The starting design is a helical minibinder of 89 residues, and its target is a putative acyl carrier protein homolog from Mycoplasmatota.

Target: MNVRDVILKELRKFSNKEISDDSNIKDLNIDSLDLLQLVVTLEKNMQISISDEELLSIKTVKDIINIINKKKN

Starting design: SAEEAEAIRKARALLDLFVRKGAERIKKIKAKSLAEMRQRFGELFLEFIEDPEGKKLYEEVKADKKAPETFLHLLKEEAIRLYVALLDQ

Predicted starting complex, target first:
């Protein structure tokens, strides 16, 4: 399962809205605690650590995908 | 305001319970960076909210309009405090 598919799978646990790479996180009805759960779960599954600067930069689903892809390389 | 004070009370109660119940595991966290400390602390928190008492307080915070953001601030501050304490060893 590729990075994008994992991220979308995790997001669907918190939102029943239509999700695409260009979706704004705030438009998915995901609150700050859901984001915490998502981030910690992704860090664990991908064996990475996401910095505060990277977390603050997240606006869209694509932003999350890009951060994780960059850290896995 | 009364709304803000209530959010702080809920957020503080959740953090305090987590730190108390997780004390032994929290003391054993090893981290080489602040980001790693937050990751490990976050993992323990996710385990904690599977416990019925933790889940109850978590849901009370999640239902409040302001408490989620307040809690994340408190959780981050605690992770920073733990990391600084680790460096002093």

The binder meets the target with its second, third and fourth helices. Its F45, L46, Y58, P68 and L72 cover a largely nonpolar stretch formed by the target's L33, L36, Q37 and V40. At one edge, binder K62 forms salt bridges with target D31 and D34; at another, binder R38 and K76 pair with target D52. All structures and outcomes here are computed rather than measured.

## Round 1: position 45

Problem: What is the predicted binding outcome of F to W at position 45?

Solution: A reduction. In the binder's second helix, F45 rests against target L36, whereas tryptophan finds no steady partner. Binder E43 also loses target V40, suggesting that the larger ring unsettles its surroundings.

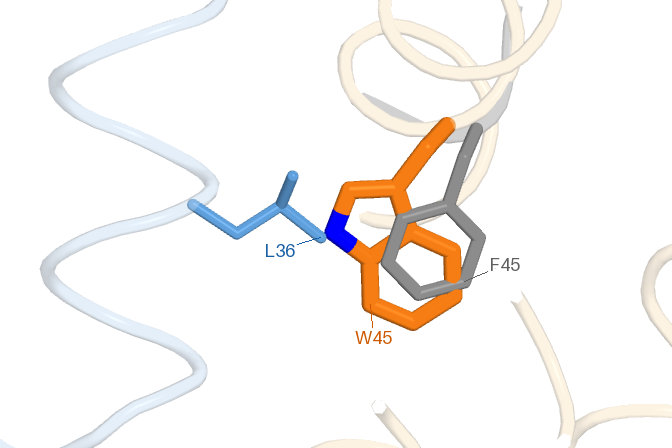
F to W at position 45 beside target L36, with the old side chain gray, the new one orange and target residues blue. Dashes in these pictures mark polar contacts in a single prediction; some don't hold up in repeat predictions, and the text doesn't count them.

## Round 2: position 46

Problem: What is the expected binding consequence of L to T at position 46?

Solution: Decline. Binder L46 lies against target Q37 and V40, which threonine only grazes. A shorter, more polar side chain probably leaves this surface poorly covered.

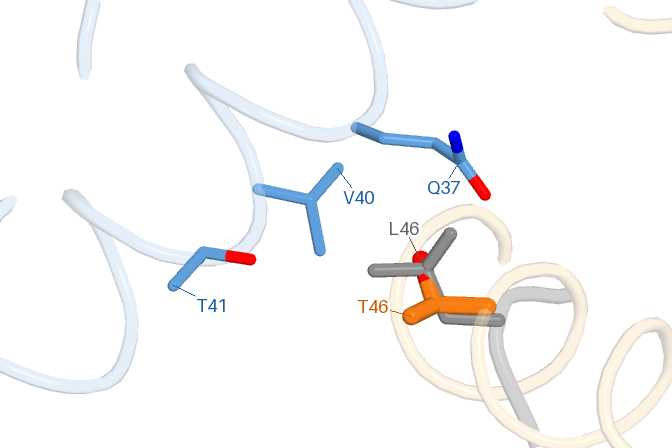
L to T at position 46, with target Q37, V40 and T41.

## Round 3: position 58

Problem: Does Y to M at position 58 strengthen or weaken the modelled complex?

Solution: It does neither. From the binder's third helix, tyrosine touches target L33 and hydrogen-bonds to Q37. Methionine gives up that bond but lies against both residues, so nonpolar coverage seems an adequate replacement. The tyrosine stays.

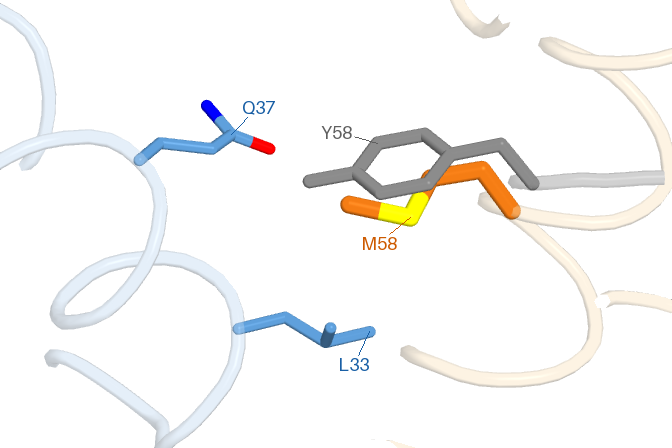
Y to M at position 58, with target L33 and Q37.

## Round 4: position 75

Problem: What happens to predicted binding with L to K at position 75?

Solution: A large reduction. Binder L75, in the fourth helix, only brushes target L36, yet the variant has no reliable placement on the target. A charge may be costly beside that leucine, or may disturb the binder's own packing.

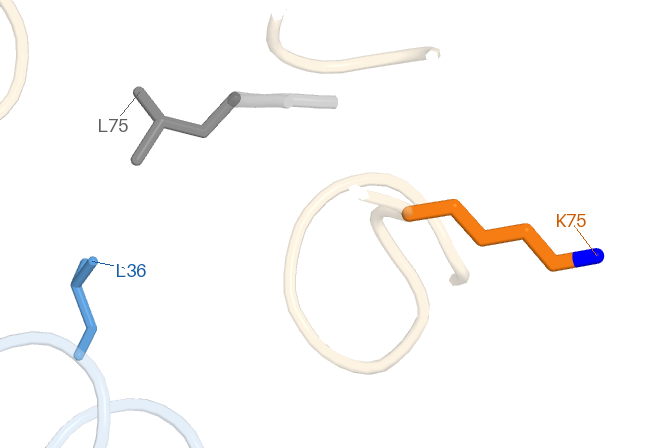
L to K at position 75 near target L36, with the variant laid onto the earlier pose.

## Round 5: positions 38, 39 and 43

Problem: Which word describes predicted binding after R to F at position 38, Q to I at position 39 and E to D at position 43?

Solution: Decline, and a steep one. Originally, binder R38 pairs with target D52, binder Q39 hydrogen-bonds to target S49 and the I48 backbone, and binder E43 touches target V40. Phenylalanine and isoleucine cannot make those polar bonds, and the docking becomes uncertain, but no single substitution can be blamed.

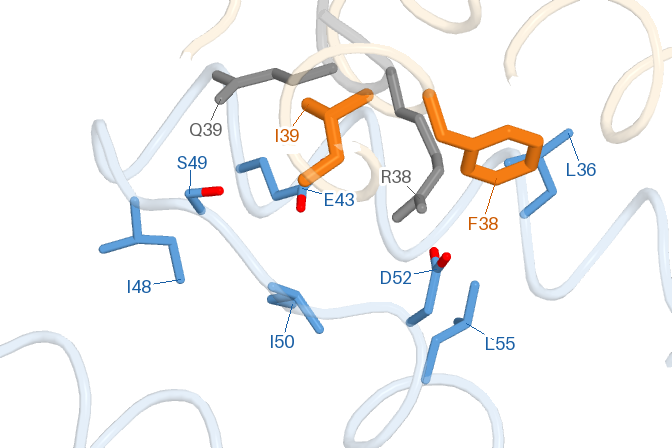
R to F at position 38 and Q to I at position 39, with target residues including E43, I48, S49 and D52.

## Round 6: position 71

Problem: Is F to Y at position 71 expected to strengthen or weaken the complex?

Solution: It weakens it. Binder F71 sits just within reach of target L33, and tyrosine leaves no dependable binding arrangement. Its added hydroxyl may be unwelcome in these nonpolar surroundings.

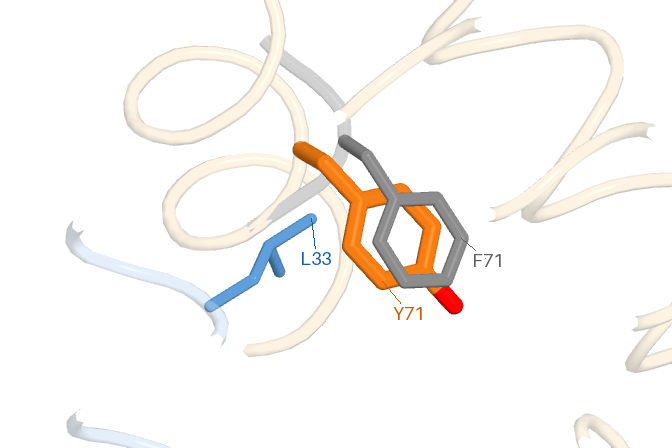
F to Y at position 71, with target L33.

## Round 7: position 35

Problem: What is the computed binding outcome of A to Q at position 35?

Solution: No meaningful shift. Binder A35 skims the target loop at S49 and I50, while glutamine hydrogen-bonds to S49 and touches S51. Losses elsewhere, including binder F45 against target L36, may cancel the gain. Alanine stays.

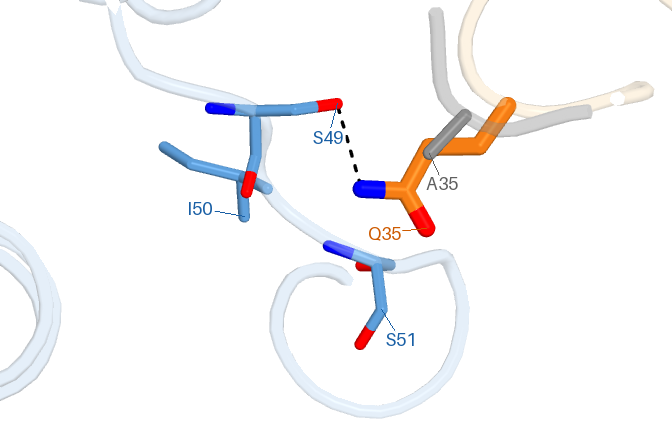
A to Q at position 35, with target S49, I50 and S51.

## Round 8: position 62

Problem: What effect on binding is predicted for K to W at position 62?

Solution: None. Lysine bridges to target D31 and D34 and touches L33. Tryptophan instead meets target V40 and hydrogen-bonds to target E43, because the binder docks differently. The tie therefore says little about whether the original site needs its salt bridges. Lysine stays.

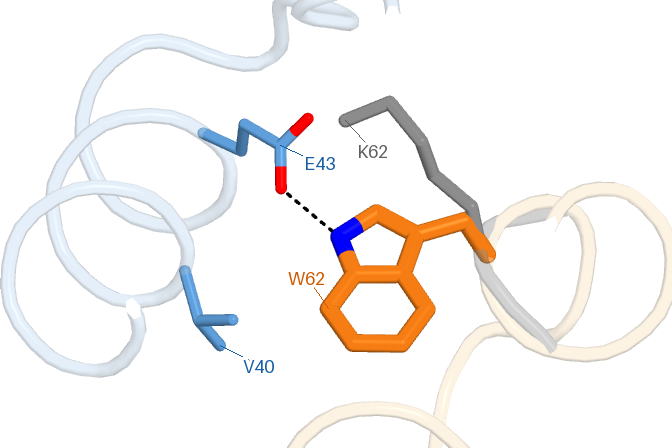
K to W at position 62, with target V40 and E43 and the old binder laid onto the new pose.

## Round 9: position 43

Problem: Does E to N at position 43 strengthen or weaken the predicted complex?

Solution: It weakens it. Binder E43 leans on target V40, and with asparagine the placement becomes unreliable. The shorter reach or the lost charge, near target K44, could be responsible.

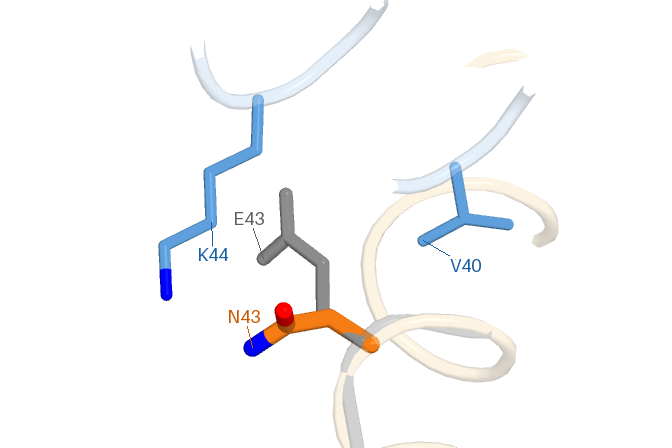
E to N at position 43, with target V40 and K44.

## Round 10: positions 39, 49 and 61

Problem: How does predicted binding respond to Q to L at position 39, I to V at position 49 and V to A at position 61?

Solution: With a large reduction. Leucine lacks the hydrogen-bonding amide of binder Q39, while the other substitutions shorten side chains bordering target Q37 and L33. No convincing complex emerges, and their separate effects are unknown.

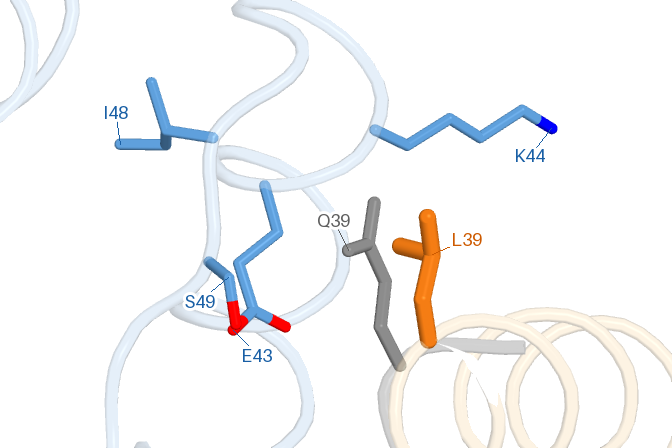
Q to L at position 39, with target E43, K44, I48 and S49.

## Round 11: position 71

Problem: What verdict sums up the expected binding effect of V replacing F, that is, F to V at position 71?

Solution: Improvement. Valine settles against target L33, which phenylalanine only grazed. Binder K62 and P68 gain contact with target D31, although K62 and L72 let go of L33 and binder K76 loses target D52. The smaller side chain may allow a slightly different seating. This becomes the best design so far.

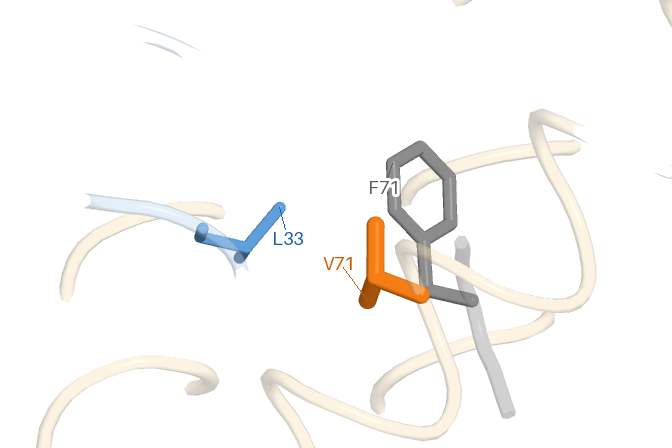
F to V at position 71, with target L33.

## Round 12: position 76

Problem: Does K to F at position 76 strengthen or weaken the computed complex?

Solution: It strengthens it greatly. Binder K76 now has no steady partner, whereas phenylalanine lies against target D52, L55 and L56. Covering those leucines with a nonpolar ring plausibly explains the gain. Binder R38 also trades its salt bridge to target D52 for one to target E43, and hydrogen-bonds to the I50 backbone. F76 is carried forward.

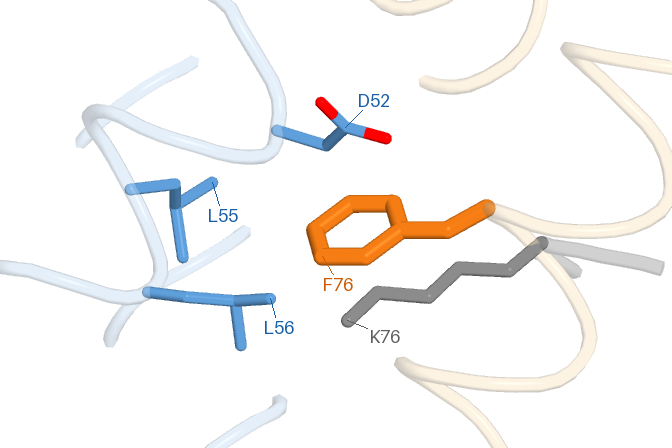
K to F at position 76, with target D52, L55 and L56.

## Round 13: position 68

Problem: What binding outcome is predicted for P to Q at position 68?

Solution: A large reduction. Binder P68 fits against target D31 and L33. Glutamine keeps both contacts and adds hydrogen bonds to D31 and the L33 backbone, so its contacts do not explain the fall. Proline's rigidity may help shape the fourth helix.

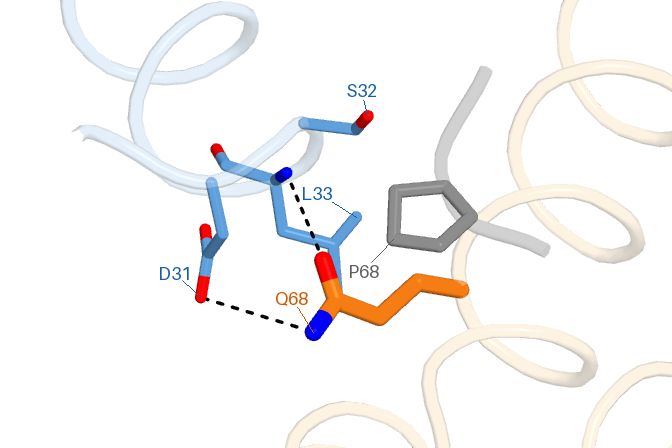
P to Q at position 68, with target D31, S32 and L33.

## Round 14: positions 45, 69 and 76

Problem: How does modelled binding change with F to Y at position 45, E to K at position 69 and F to Y at position 76?

Solution: Decline, and a severe one, with no trustworthy docking. The substitutions add hydroxyls near target L33 and L36 and at the L55 and L56 patch, and reverse a charge near target S32. Burying hydroxyls could be costly, but the causes cannot be separated.

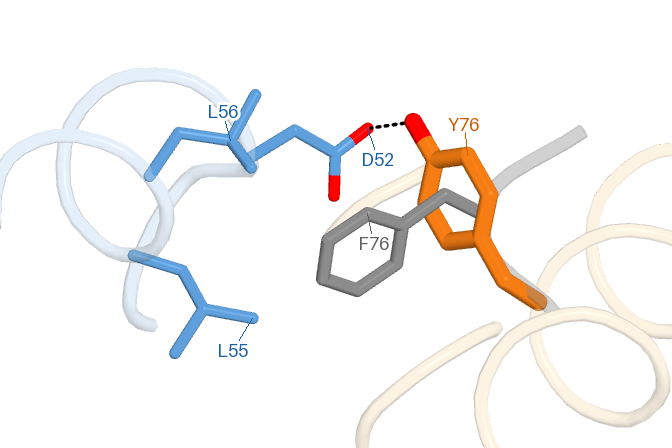
F to Y at position 76, with target D52, L55 and L56.

## Round 15: position 80

Problem: Is I to K at position 80 predicted to strengthen or weaken the complex?

Solution: It strengthens it. Binder I80 only skims target D52, and lysine makes no steady contact. Elsewhere, binder R38 regains its salt bridge with D52 and binder E43 meets target V40 again. The benefit may be indirect, or reflect positive charge near an acidic surface. K80 is kept.

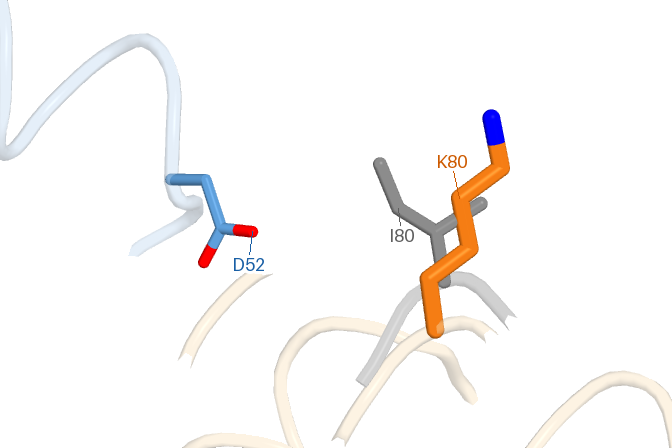
I to K at position 80, with target D52.

## Round 16: positions 18, 39 and 71

Problem: What is the expected binding outcome of F to T at position 18, Q to G at position 39 and V to F at position 71?

Solution: An improvement. Binder position 18 has no steady target contact before or after. Glycine gives up glutamine's contact with target E43 and hydrogen bond to S49. The restored F71 now reaches both target L33 and L36, as does binder F45, and binder E43 moves from target V40 to K44. Closer nonpolar packing may be responsible, though no substitution can be credited alone. All three are carried forward.

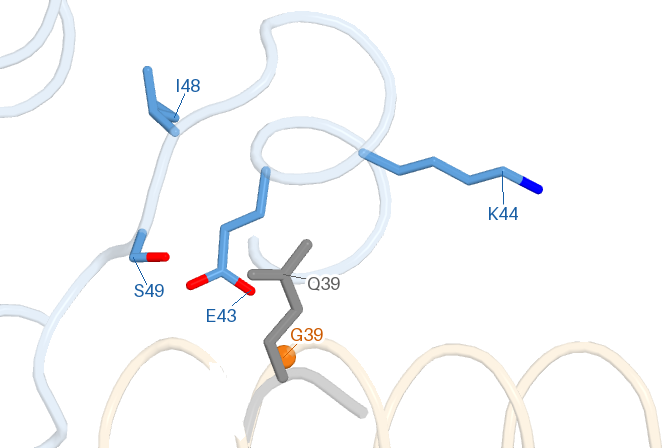
Q to G at position 39, with target E43, K44, I48 and S49.

## Round 17: position 68

Problem: Which word captures the predicted binding consequence of P to F at position 68?

Solution: Decline, a large one. Proline's fit against target D31 and L33 gives way to an uncertain docking. Since glutamine also fares badly here, the site probably favors proline's compactness or backbone constraint.

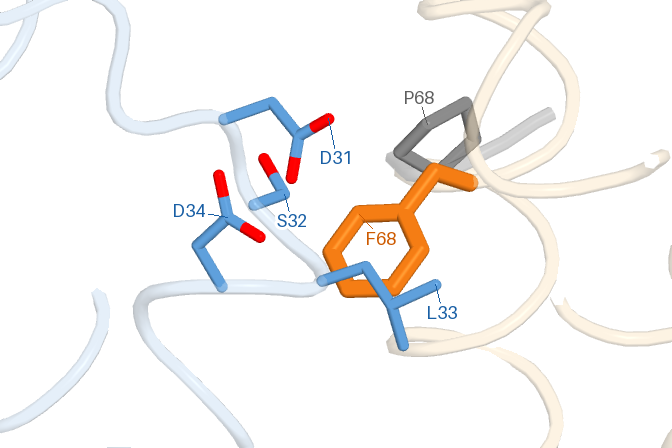
P to F at position 68, laid onto the earlier pose, with target D31, S32, L33 and D34.

## Round 18: position 76

Problem: Does F to H at position 76 strengthen or weaken the modelled complex?

Solution: It weakens it. Histidine touches and hydrogen-bonds to target D52 but gives up L55 and L56, and binder H73 also loses L56. The polar bond apparently cannot repay uncovering the leucines.

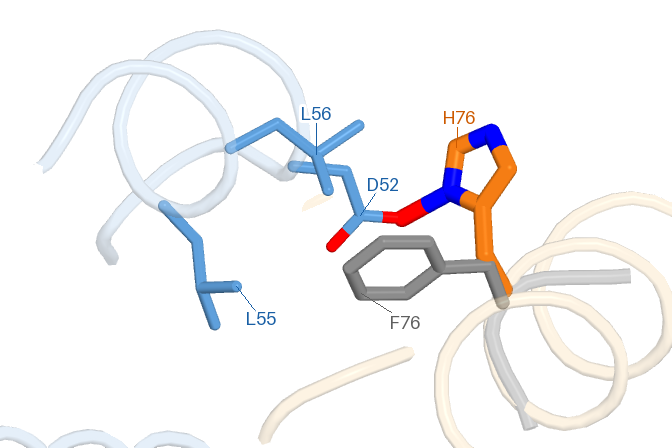
F to H at position 76, with target D52, L55 and L56.

## Round 19: position 45

Problem: What is the computed binding outcome of F to M at position 45?

Solution: No meaningful shift. Methionine keeps target L36 but loses L33, while binder E43 regains target V40. Set beside the tryptophan result, this suggests that fit matters more here than aromaticity. Phenylalanine stays.

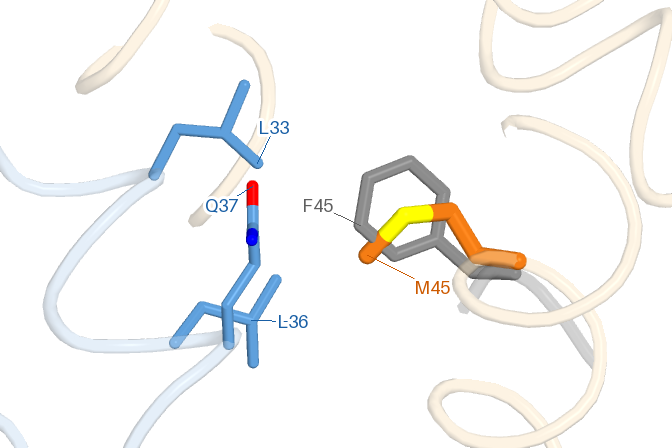
F to M at position 45, with target L33, L36 and Q37.

## What the target wants

The best design overall comes from round 16. It carries T18, G39, F76 and K80, with position 71 back at phenylalanine. It is predicted to bind far better than the start, through a confidently modelled interface.

Final design: SAEEAEAIRKARALLDLTVRKGAERIKKIKAKSLAEMRGRFGELFLEFIEDPEGKKLYEEVKADKKAPETFLHLLFEEAKRLYVALLDQ

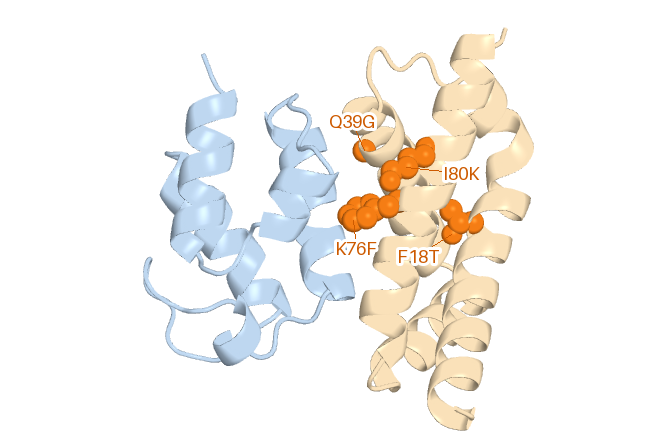
The final complex, with the target pale blue, the binder pale orange and side chains that differ from the start shown as orange spheres.

The predictions favor broad nonpolar coverage. Binder F45, Y58, V61, P68, F71, L72 and L75 surround target L33 and L36, binder L46 covers target Q37 and V40, and binder F76 covers target L55 and L56. Phenylalanine is favored at 76, leucine at 46 and 75, and proline at 68. Methionine is tolerated at 45 and 58, and position 71 suits valine or phenylalanine depending on the rest of the design.

Charges sit at the rim, where binder R38 pairs with target E43 and D52, and binder K62 with target D31 and D34, though neither is tested alone within this pose. Glutamate is favored over asparagine at binder position 43, and lysine over isoleucine at 80.

The predictions argue against tryptophan at 45, threonine at 46, tyrosine at 71, lysine at 75 and replacing P68. They also discourage chasing hydrogen bonds for their own sake: those added at binder positions 35, 68 and 76 bring no predicted gain.